User: The target is tRNA adenosine(34) deaminase TadA from Buchnera aphidicola.

Target sequence: MCIDNTQYTSDLNSKKDQLWMQYALILANHAKFNGEVPVGAVLVFDGYMIGSGFNCSIANHDPTAHAEIFALKEGGKILKNYRLKNTTLYVTLAPCIMCLGAIIHSRINRLVIGTRHTFQKEKEYDTTYIFKKLQNKIIVDQSFFLKKCTTLITNFFKNKRH

Starting minibinder: DAFDILLQPLKKSGGDKKRDLKYVILNFLALLIDDDDEDDEIIIEELEELIDESDDEGLVELFKKIIKRFSRKNPDNKKAQEIIDVIRKFLKSL

Backbone model:
């Protein structure tokens, strides 16, 4: 999955995109404060937020308690539909294989990613092909806040090690 | 309609009032944001502290500031003033 700088610059400079990613970053920091991997997510329908979440896997004893899952679930309740058409999901860190599957099933129109800087390098679960197929149906954009999102995740794992 | 989605958290009683208020504030702010207005960038950058203030009174004061700005930017827009009236009614019901 190659990210073209030209695409991200032109698509991600709207102030509404910045608002939603900034709120996702606030949610990610809440996860960090709670000792969780600092990921936040916001789901927007027709310009309005209808769902949000942050990682709670440790606190909830639940391996599926990821930011994206909470945001998608909340949006489904609001729209009364598991197909979340005409929505954009903002997430501070590129989704794992589980959340990517949920995103595909949700039929969202656009995915905005804060950073892909992660050590999720499970060679058996290379998401490159899935993202490539996803881009046939879902617009995948890079957030203006790449640097903030990258710093948050790298500092978390640096501190957790020692 | 965008109005229905904006107001949906207000129509559901119970649940997390703080989260519902944050949803309404953020969605109302999204209505106000203009790509050509530099002052809106300042609001976005300050959002972190304002939302993390965490008590209901702080969030209500933030919402009053946003309403005041919206009313000032759209003094003759009847649709905008209708939105403001609905939100003011909501704030009084808290």
């Amino acid at each position: 999955m190659c990210i073209d700088n030209t695409q991200y610059t032109s698509d991600l400079n709207s102030k509404k995109d910045q608002l939603w990613m900034q709120y996702a970053l606030i949610l990610a920091n809440h996860a960090k404060f709670n000792g969780e991997v600092p990921v936040g997510a916001v789901l927007v329908f027709d310009g309005y937020m209808i769902g949000s979440g942050f990682n709670c896997s440790i606190a909830n004893h639940d391996p599926t308690a990821h930011a994206e899952i909470f945001a998608l679930k909340e949006g489904g309740k609001i729209l009364k539909n598991y197909r979340l058409k005409n929505t954009t999901l903002y997430v501070t860190l590129a989704p794992c294989i589980m959340c990517l599957g949920a995103i595909i099933h949700s039929r969202i129109n656009r995915l905005v990613i804060g950073t892909r800087h992660t050590f999720q390098k499970e060679k058996e679960y290379d998401t490159t092909y899935i993202f490539k197929k996803l881009q046939n149906k879902i617009i995948v954009d890079q957030s203006f806040f790449l640097k903030k999102c990258t710093t948050l995740i790298t500092n978390f794992f640096k501190n957790k090690r020692h | 309609d965008a109005f229905d989605i904006l107001l949906q958290p207000l129509k559901k009683s119970g649940g997390d009032k703080k989260r519902d208020l944050k949803y309404v504030i953020l969605n109302f702010l999204a209505l106000l944001i203009d790509d050509d207005d530099e002052d809106d960038e300042i609001i976005i950058e300050e959002l972190e502290e304002l939302i993390d203030e965490s008590d209901d009174e702080g969030l209500v004061e933030l919402f009053k500031k946003i309403i005041k700005r919206f009313s000032r930017k759209n003094p003759d827009n009847k649709k905008a003033q209708e939105i403001i009236d609905v939100i003011r009614k909501f704030l009084k019901s808290l």

Expert: Every structure and binding effect here is a model's prediction, with no assay behind it.

User: Binder Ala30 rests on target Trp20, and Asp37 makes a backbone hydrogen bond to target Lys15. Should A30T+D37E be avoided?

Expert: Yes, predicted binding drops sharply, and no reliable pose emerges. Threonine's branching may suit helix 2 poorly, but either mutation could be responsible. The starting design remains the incumbent.

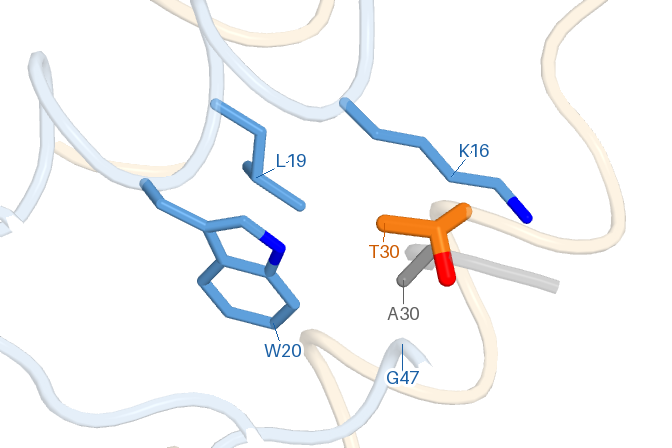
A30T overlaid near target Lys16, Leu19 and Trp20, with the old side chain gray, the new one orange and target residues blue. In every panel, a dashed line is a polar contact in that particular model; the discussion ignores those that don't recur across predictions.

User: Binder Leu26 lies against target Trp20, Tyr23 and Met49, while Ile51 has no steady partner. Is binding preserved in the L26I+I51V variant?

Expert: Preserved and improved, by prediction, so this becomes the incumbent. Binder Ile26 keeps the same partners, and Val51 in helix 3 meets target Tyr23, Ile26, Leu27 and His30. The smaller valine may settle better onto that largely hydrophobic patch, though its effect isn't isolated.

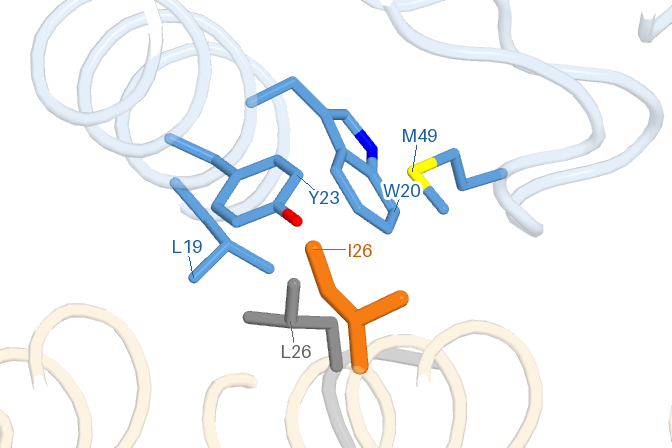
L26I beside target Trp20, Tyr23 and Met49.

User: In binder helix 3, Ile42 makes no lasting target contact and Leu47 touches target Tyr23. Does I42L+L47M lose or gain affinity?

Expert: It gains predicted affinity, and both mutations carry forward. Binder Leu42 stays off the interface, while Met47 reaches target Leu19 as well as Tyr23. Methionine's long, flexible chain plausibly bridges the two, although Leu42 could help indirectly.

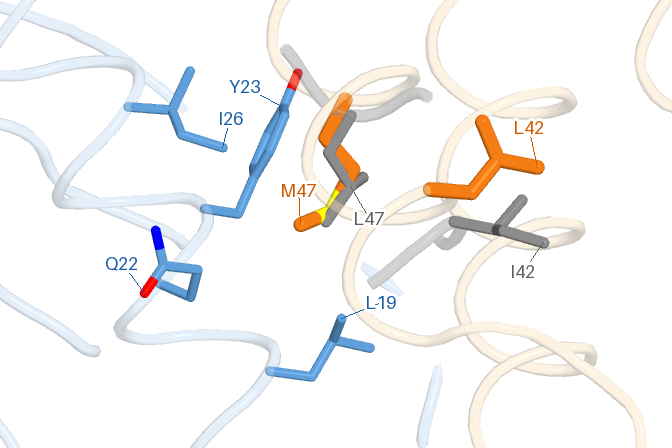
L47M and I42L, with target Leu19, Gln22, Tyr23 and Ile26.

User: Binder Tyr23 covers target Met49, Ile50, Gly51 and Ile78, Ala30 touches target Trp20, and Asp34 forms a salt bridge with target Lys16. Is the binder worse after Y23I+A30Q+D34S?

Expert: Yes, it is predicted to bind far worse, with no dependable pose. Three contact sites change together, so none can be blamed individually. The incumbent stays.

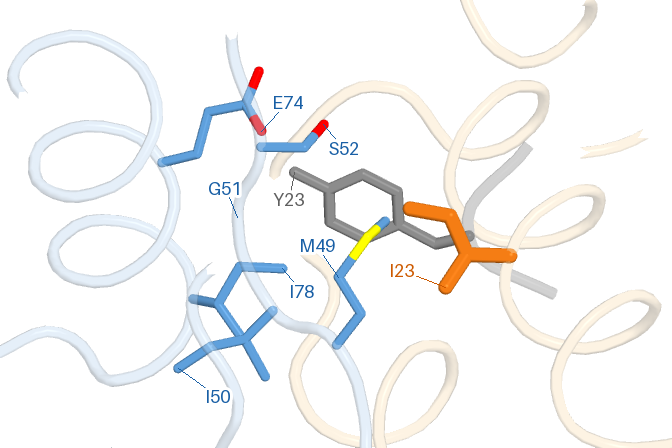
Y23I overlaid near target Met49, Ile50, Gly51 and Ile78.

User: Binder Ile5 has no steady partner, Lys12 grazes target Lys80, and Met47 sits on target Leu19 and Tyr23. Would you keep I5K+K12N+M47F or drop it?

Expert: Drop it; predicted binding suffers. Binder Lys5 gains a salt bridge to target Asp46, Asn12 has no stable contact, and Phe47 adds target Ile26 to its neighbors. A rigid ring may fit less comfortably than methionine, but the added contacts don't explain the loss.

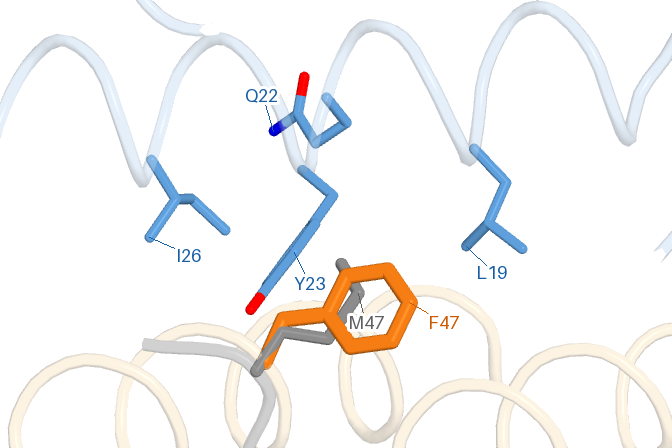
M47F beside target Leu19, Tyr23 and Ile26.

User: Binder Tyr23 still spans target Met49, Ile50, Gly51 and Ile78. Should Y23I alone be avoided?

Expert: No, it boosts predicted binding and gives a new incumbent. Binder Ile23 retains only target Met49, but Arg19 now leans on target Glu74 and Leu31 on target Tyr48. Removing the bulky ring may let helix 2 seat better. Y23I by itself therefore doesn't account for the triple variant's collapse.

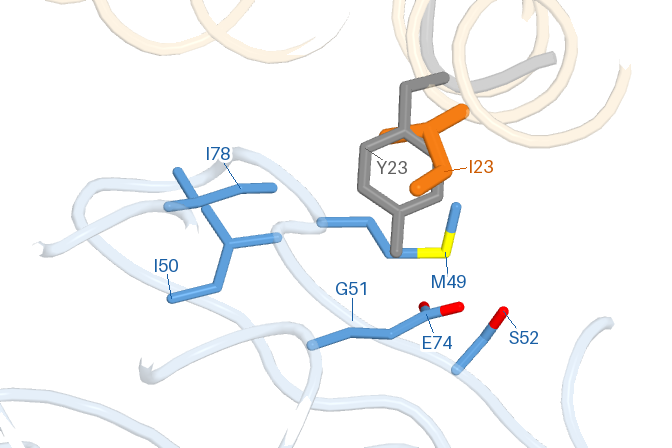
Y23I with target Met49, Ile50, Glu74 and Ile78.

User: Binder Pro9 touches target Ile78. Ala30 contacts target Trp20 and makes a backbone hydrogen bond to Lys16, and Asp40 pairs with target Lys15. Is binding preserved in P9K+A30Q+D40Q?

Expert: Preserved and improved in the prediction, so all three join the incumbent. Binder Gln30 keeps alanine's contacts and adds target Leu19, while Gln40 gives up the salt bridge. In helix 1, Lys9 meets target Leu79, Leu10 and Ser13 reach target Ile78, and Lys12 forms a backbone hydrogen bond to target Lys80. Binder Ile23 loses its hold on target Met49. Removing proline may let helix 1 lie closer, though the credit can't be divided.

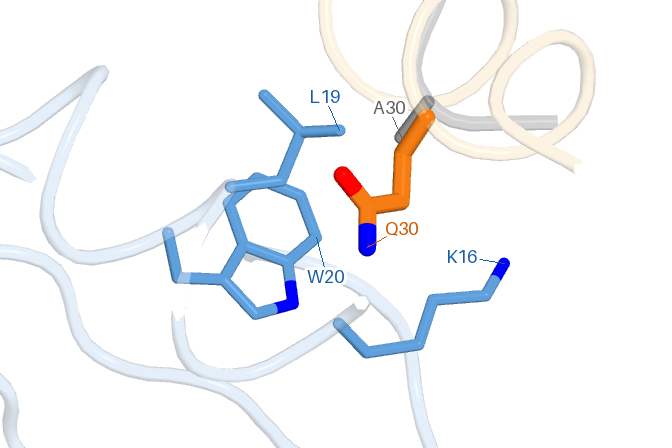
A30Q beside target Lys16, Leu19 and Trp20.

User: Binder Asp34 now has a backbone hydrogen bond to target Lys15, while Ile43 and Ile87 make no steady target contact. Does D34S+I43A+I87V lose or gain affinity?

Expert: It loses a great deal of predicted affinity and has no trustworthy pose, so it is set aside. Shrinking two isoleucines may weaken the binder's own packing, but that is an inference.

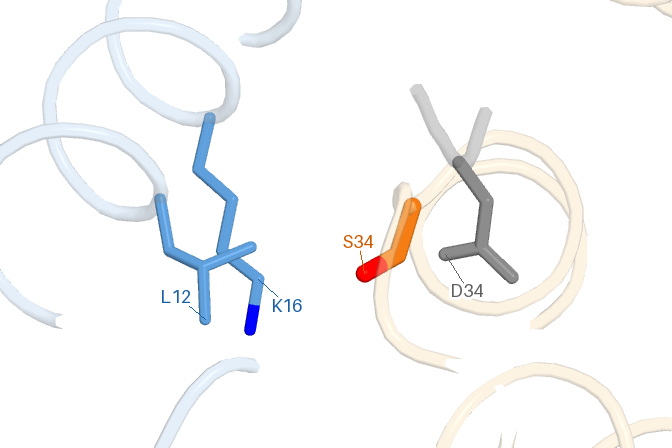
D34S near target Leu12 and Lys16.

User: Binder Leu6 rests on target Tyr48, and Asp20 has no lasting partner. Is the binder worse after L6I+D20A?

Expert: Yes, far worse by prediction, so the incumbent holds. The binder docks differently, with Ile6 on target Tyr23, Leu27 and Met49, and Ala20 still unengaged. Altered branching at position 6 or the lost charge at 20 might unsettle the original arrangement.

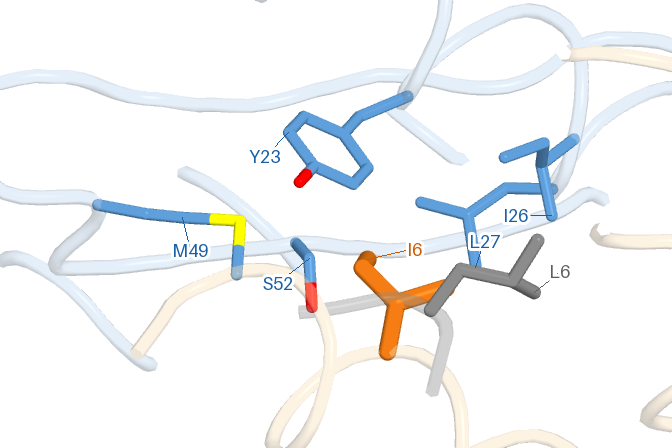
L6I overlaid near target Tyr23, Leu27 and Met49.

User: Binder Ile23 only brushes target Met49, Ile50, Glu74 and Ile78, while Ile26 nestles against target Trp20, Tyr23 and Met49. Would you keep I23N+I26N or drop it?

Expert: Drop it; predicted binding suffers badly, and no convincing pose remains. Polar amides are probably poor partners for this hydrophobic surface. The closer contacts at position 26 make it the likelier cause, but neither mutation is tested alone.

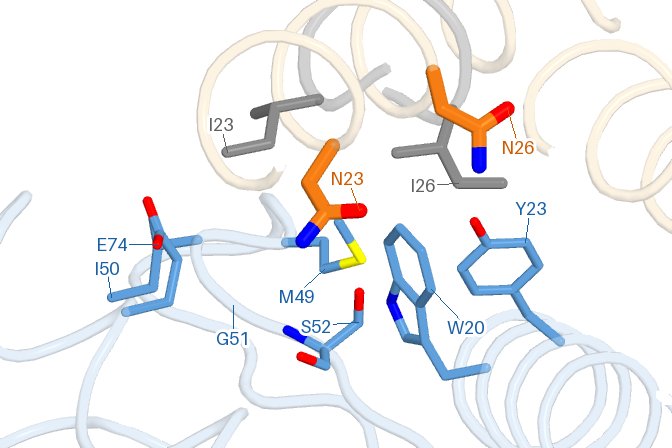
I26N and I23N overlaid near target Trp20, Tyr23, Met49 and Ile50.

User: Binder Gly15, in the loop after helix 1, has no steady target contact. Should G15F be avoided?

Expert: Yes, predicted binding falls steeply. The pose changes, and binder Phe15 finds no stable partner. Glycine permits backbone angles that are difficult for other residues, so this turn may need it to position the flanking helices.

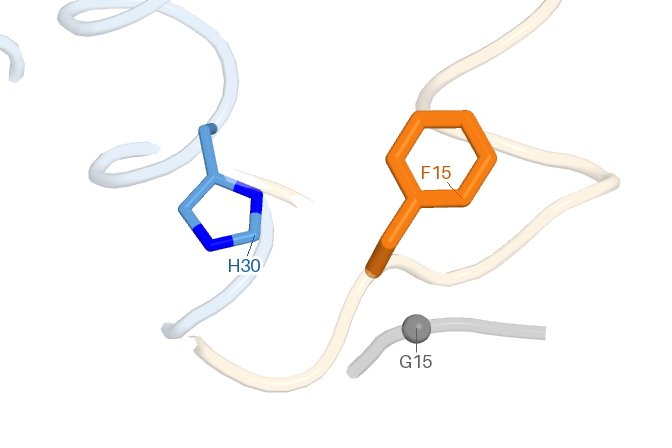
G15F overlaid near target His30.

User: With binder Gly15 off the interface and Asp34's backbone bonded to target Lys15, is binding preserved in G15F+D34S?

Expert: No, it is predicted to be greatly reduced, leaving the incumbent in place. Neither new residue holds a target contact, and the pose shifts. Binder Phe3, Lys9 and Arg19 lose target Tyr48, Leu79 and Ile78, respectively. G15F alone is already damaging, so it may be explanation enough.

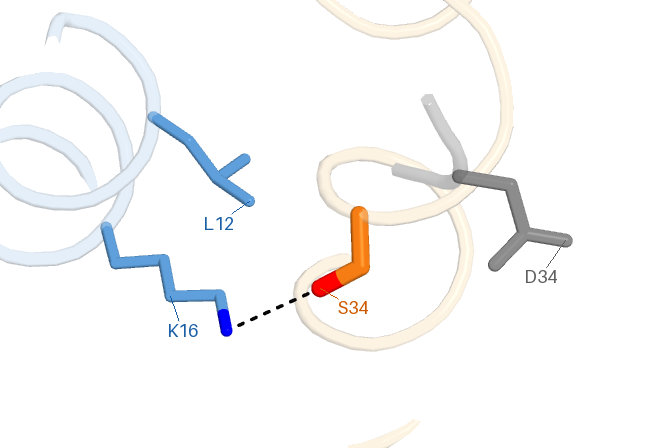
D34S overlaid near target Leu12 and Lys16.

User: Binder Ala2 touches target Tyr48, and Asp52 hydrogen-bonds to target His30. Does A2S+D52K lose or gain affinity?

Expert: Neither, as predicted affinity is about level, and the incumbent stays. Binder Ser2 remains on target Tyr48 and adds a hydrogen bond to it, while Lys52 only skims target His30. The effects may cancel, or both may be minor.

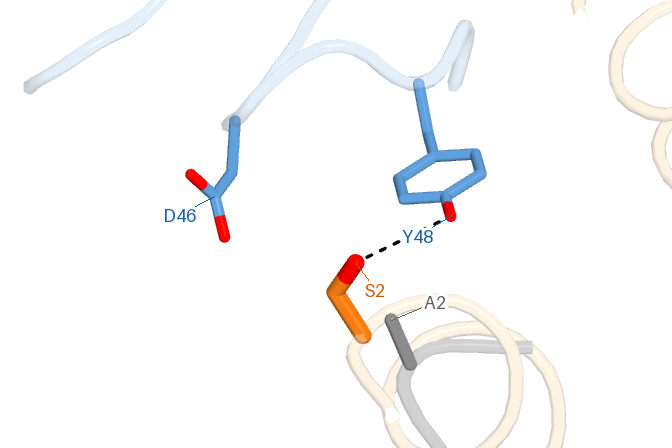
A2S beside target Asp46 and Tyr48.

User: Binder Ser13 contacts target Ile78, and Arg19 lies against target Glu74 and Ile78. Is the binder worse after S13Y+R19F?

Expert: Yes, it is expected to bind far worse and is discarded. No reliable pose forms. Two aromatic rings may crowd target Ile78, and phenylalanine removes a positive charge beside target Glu74.

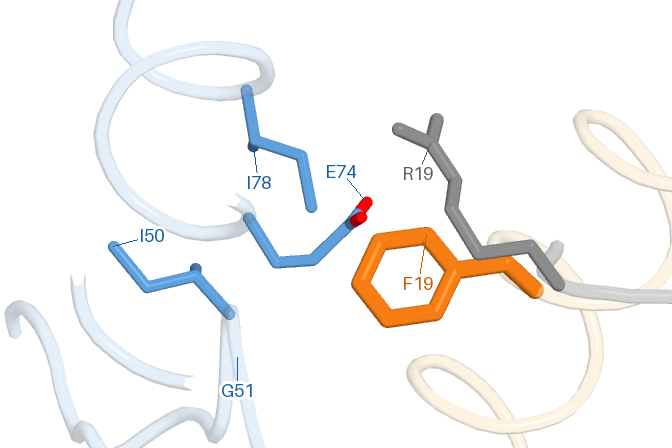
R19F overlaid near target Ile50, Glu74 and Ile78.

User: Would you keep or drop R19Y alone, which replaces that same arginine beside target Glu74 and Ile78?

Expert: Drop it; predicted binding suffers. Binder Tyr19 holds neither contact. Arginine probably suits this spot because its flexible stem can lie along the isoleucine while its charge complements the glutamate.

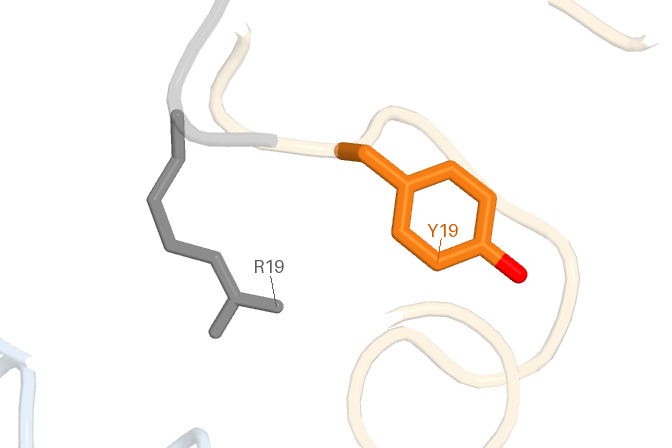
R19Y in an overlay, with no target residue close enough to be drawn.

User: Binder Ala2 sits on target Tyr48, and Asp34 has its backbone bond to target Lys15. Should A2S+D34S be avoided?

Expert: Not necessarily; it is predicted to be neutral, so the incumbent is unchanged. Binder Ser2 still touches target Tyr48, and Ser34 has no steady contact. The lost bond seems dispensable here, suggesting that the earlier D34S variants suffer from their other mutations or from the combinations.

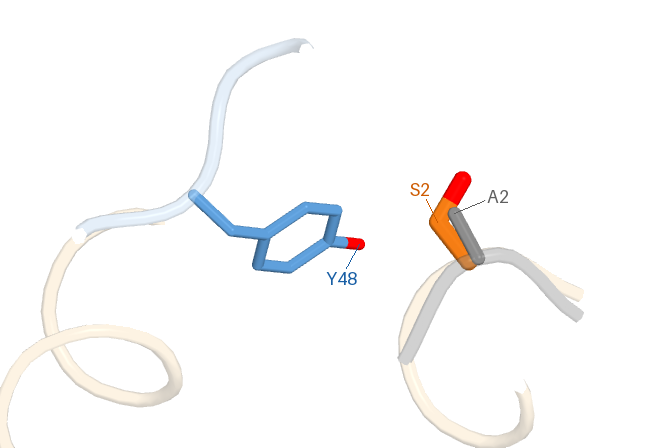
A2S next to target Tyr48.

User: Binder Ala2 contacts target Tyr48, and Lys12 makes a backbone hydrogen bond to target Lys80. Is binding preserved in A2S+K12N?

Expert: Yes, essentially preserved by prediction, though the incumbent isn't displaced. Binder Ser2 and Asn12 keep those same contacts. A bond made through the backbone plausibly survives a change of side chain.

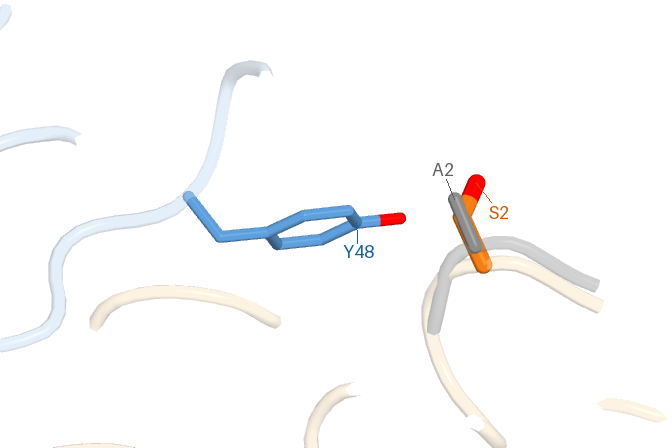
A2S alongside target Tyr48.

User: Which design is best overall, and what does this target want?

Expert: The incumbent, carrying P9K+Y23I+L26I+A30Q+D40Q+I42L+L47M+I51V. It has a confidently modelled interface and is predicted to bind far better than the starting design.

Final sequence: DAFDILLQKLKKSGGDKKRDLKIVIINFLQLLIDDDDEDQELIIEEMEELVDESDDEGLVELFKKIIKRFSRKNPDNKKAQEIIDVIRKFLKSL

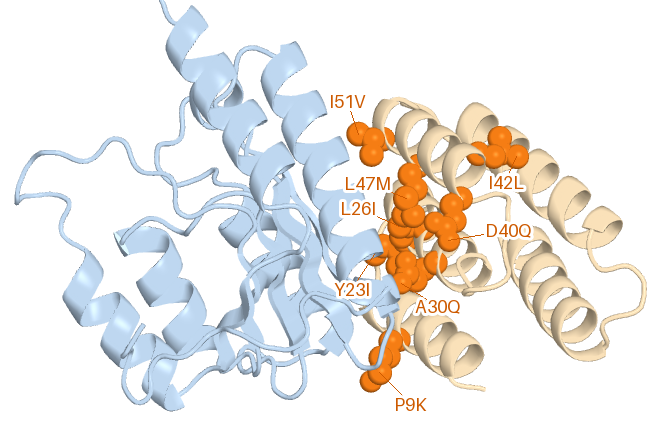
The final complex, with the target pale blue, the binder pale orange and side chains that differ from the start as orange spheres.

The predictions favor hydrophobic coverage of the target helix bearing Leu19, Trp20, Tyr23, Ile26 and Leu27, and of the strand bearing Tyr48 and Met49. Binder Ile26, flexible Met47 and compact Val51 supply much of it, with Gln30 lying across target Leu19 and Trp20. Binder Phe3, Leu6 and Leu31 gather around target Tyr48, and Asn27 hydrogen-bonds to the backbone of target Met49.

At the edges, they favor a proline-free helix 1 along target Ile78 and Leu79, binder Arg19 beside target Glu74, and isoleucine over tyrosine at binder position 23. Binder Asp35 pairs with target Lys15. Binder positions 2, 12, 34 and 52 appear tolerant of the polar replacements tried.

They disfavor an aromatic ring in place of binder Gly15 or Arg19, and asparagine at 23 and 26 together. Trimming binder Ile43 and Ile87 also looks risky, though the evidence comes from a combined variant: residues that never settle against the target may still hold the binding surface in shape.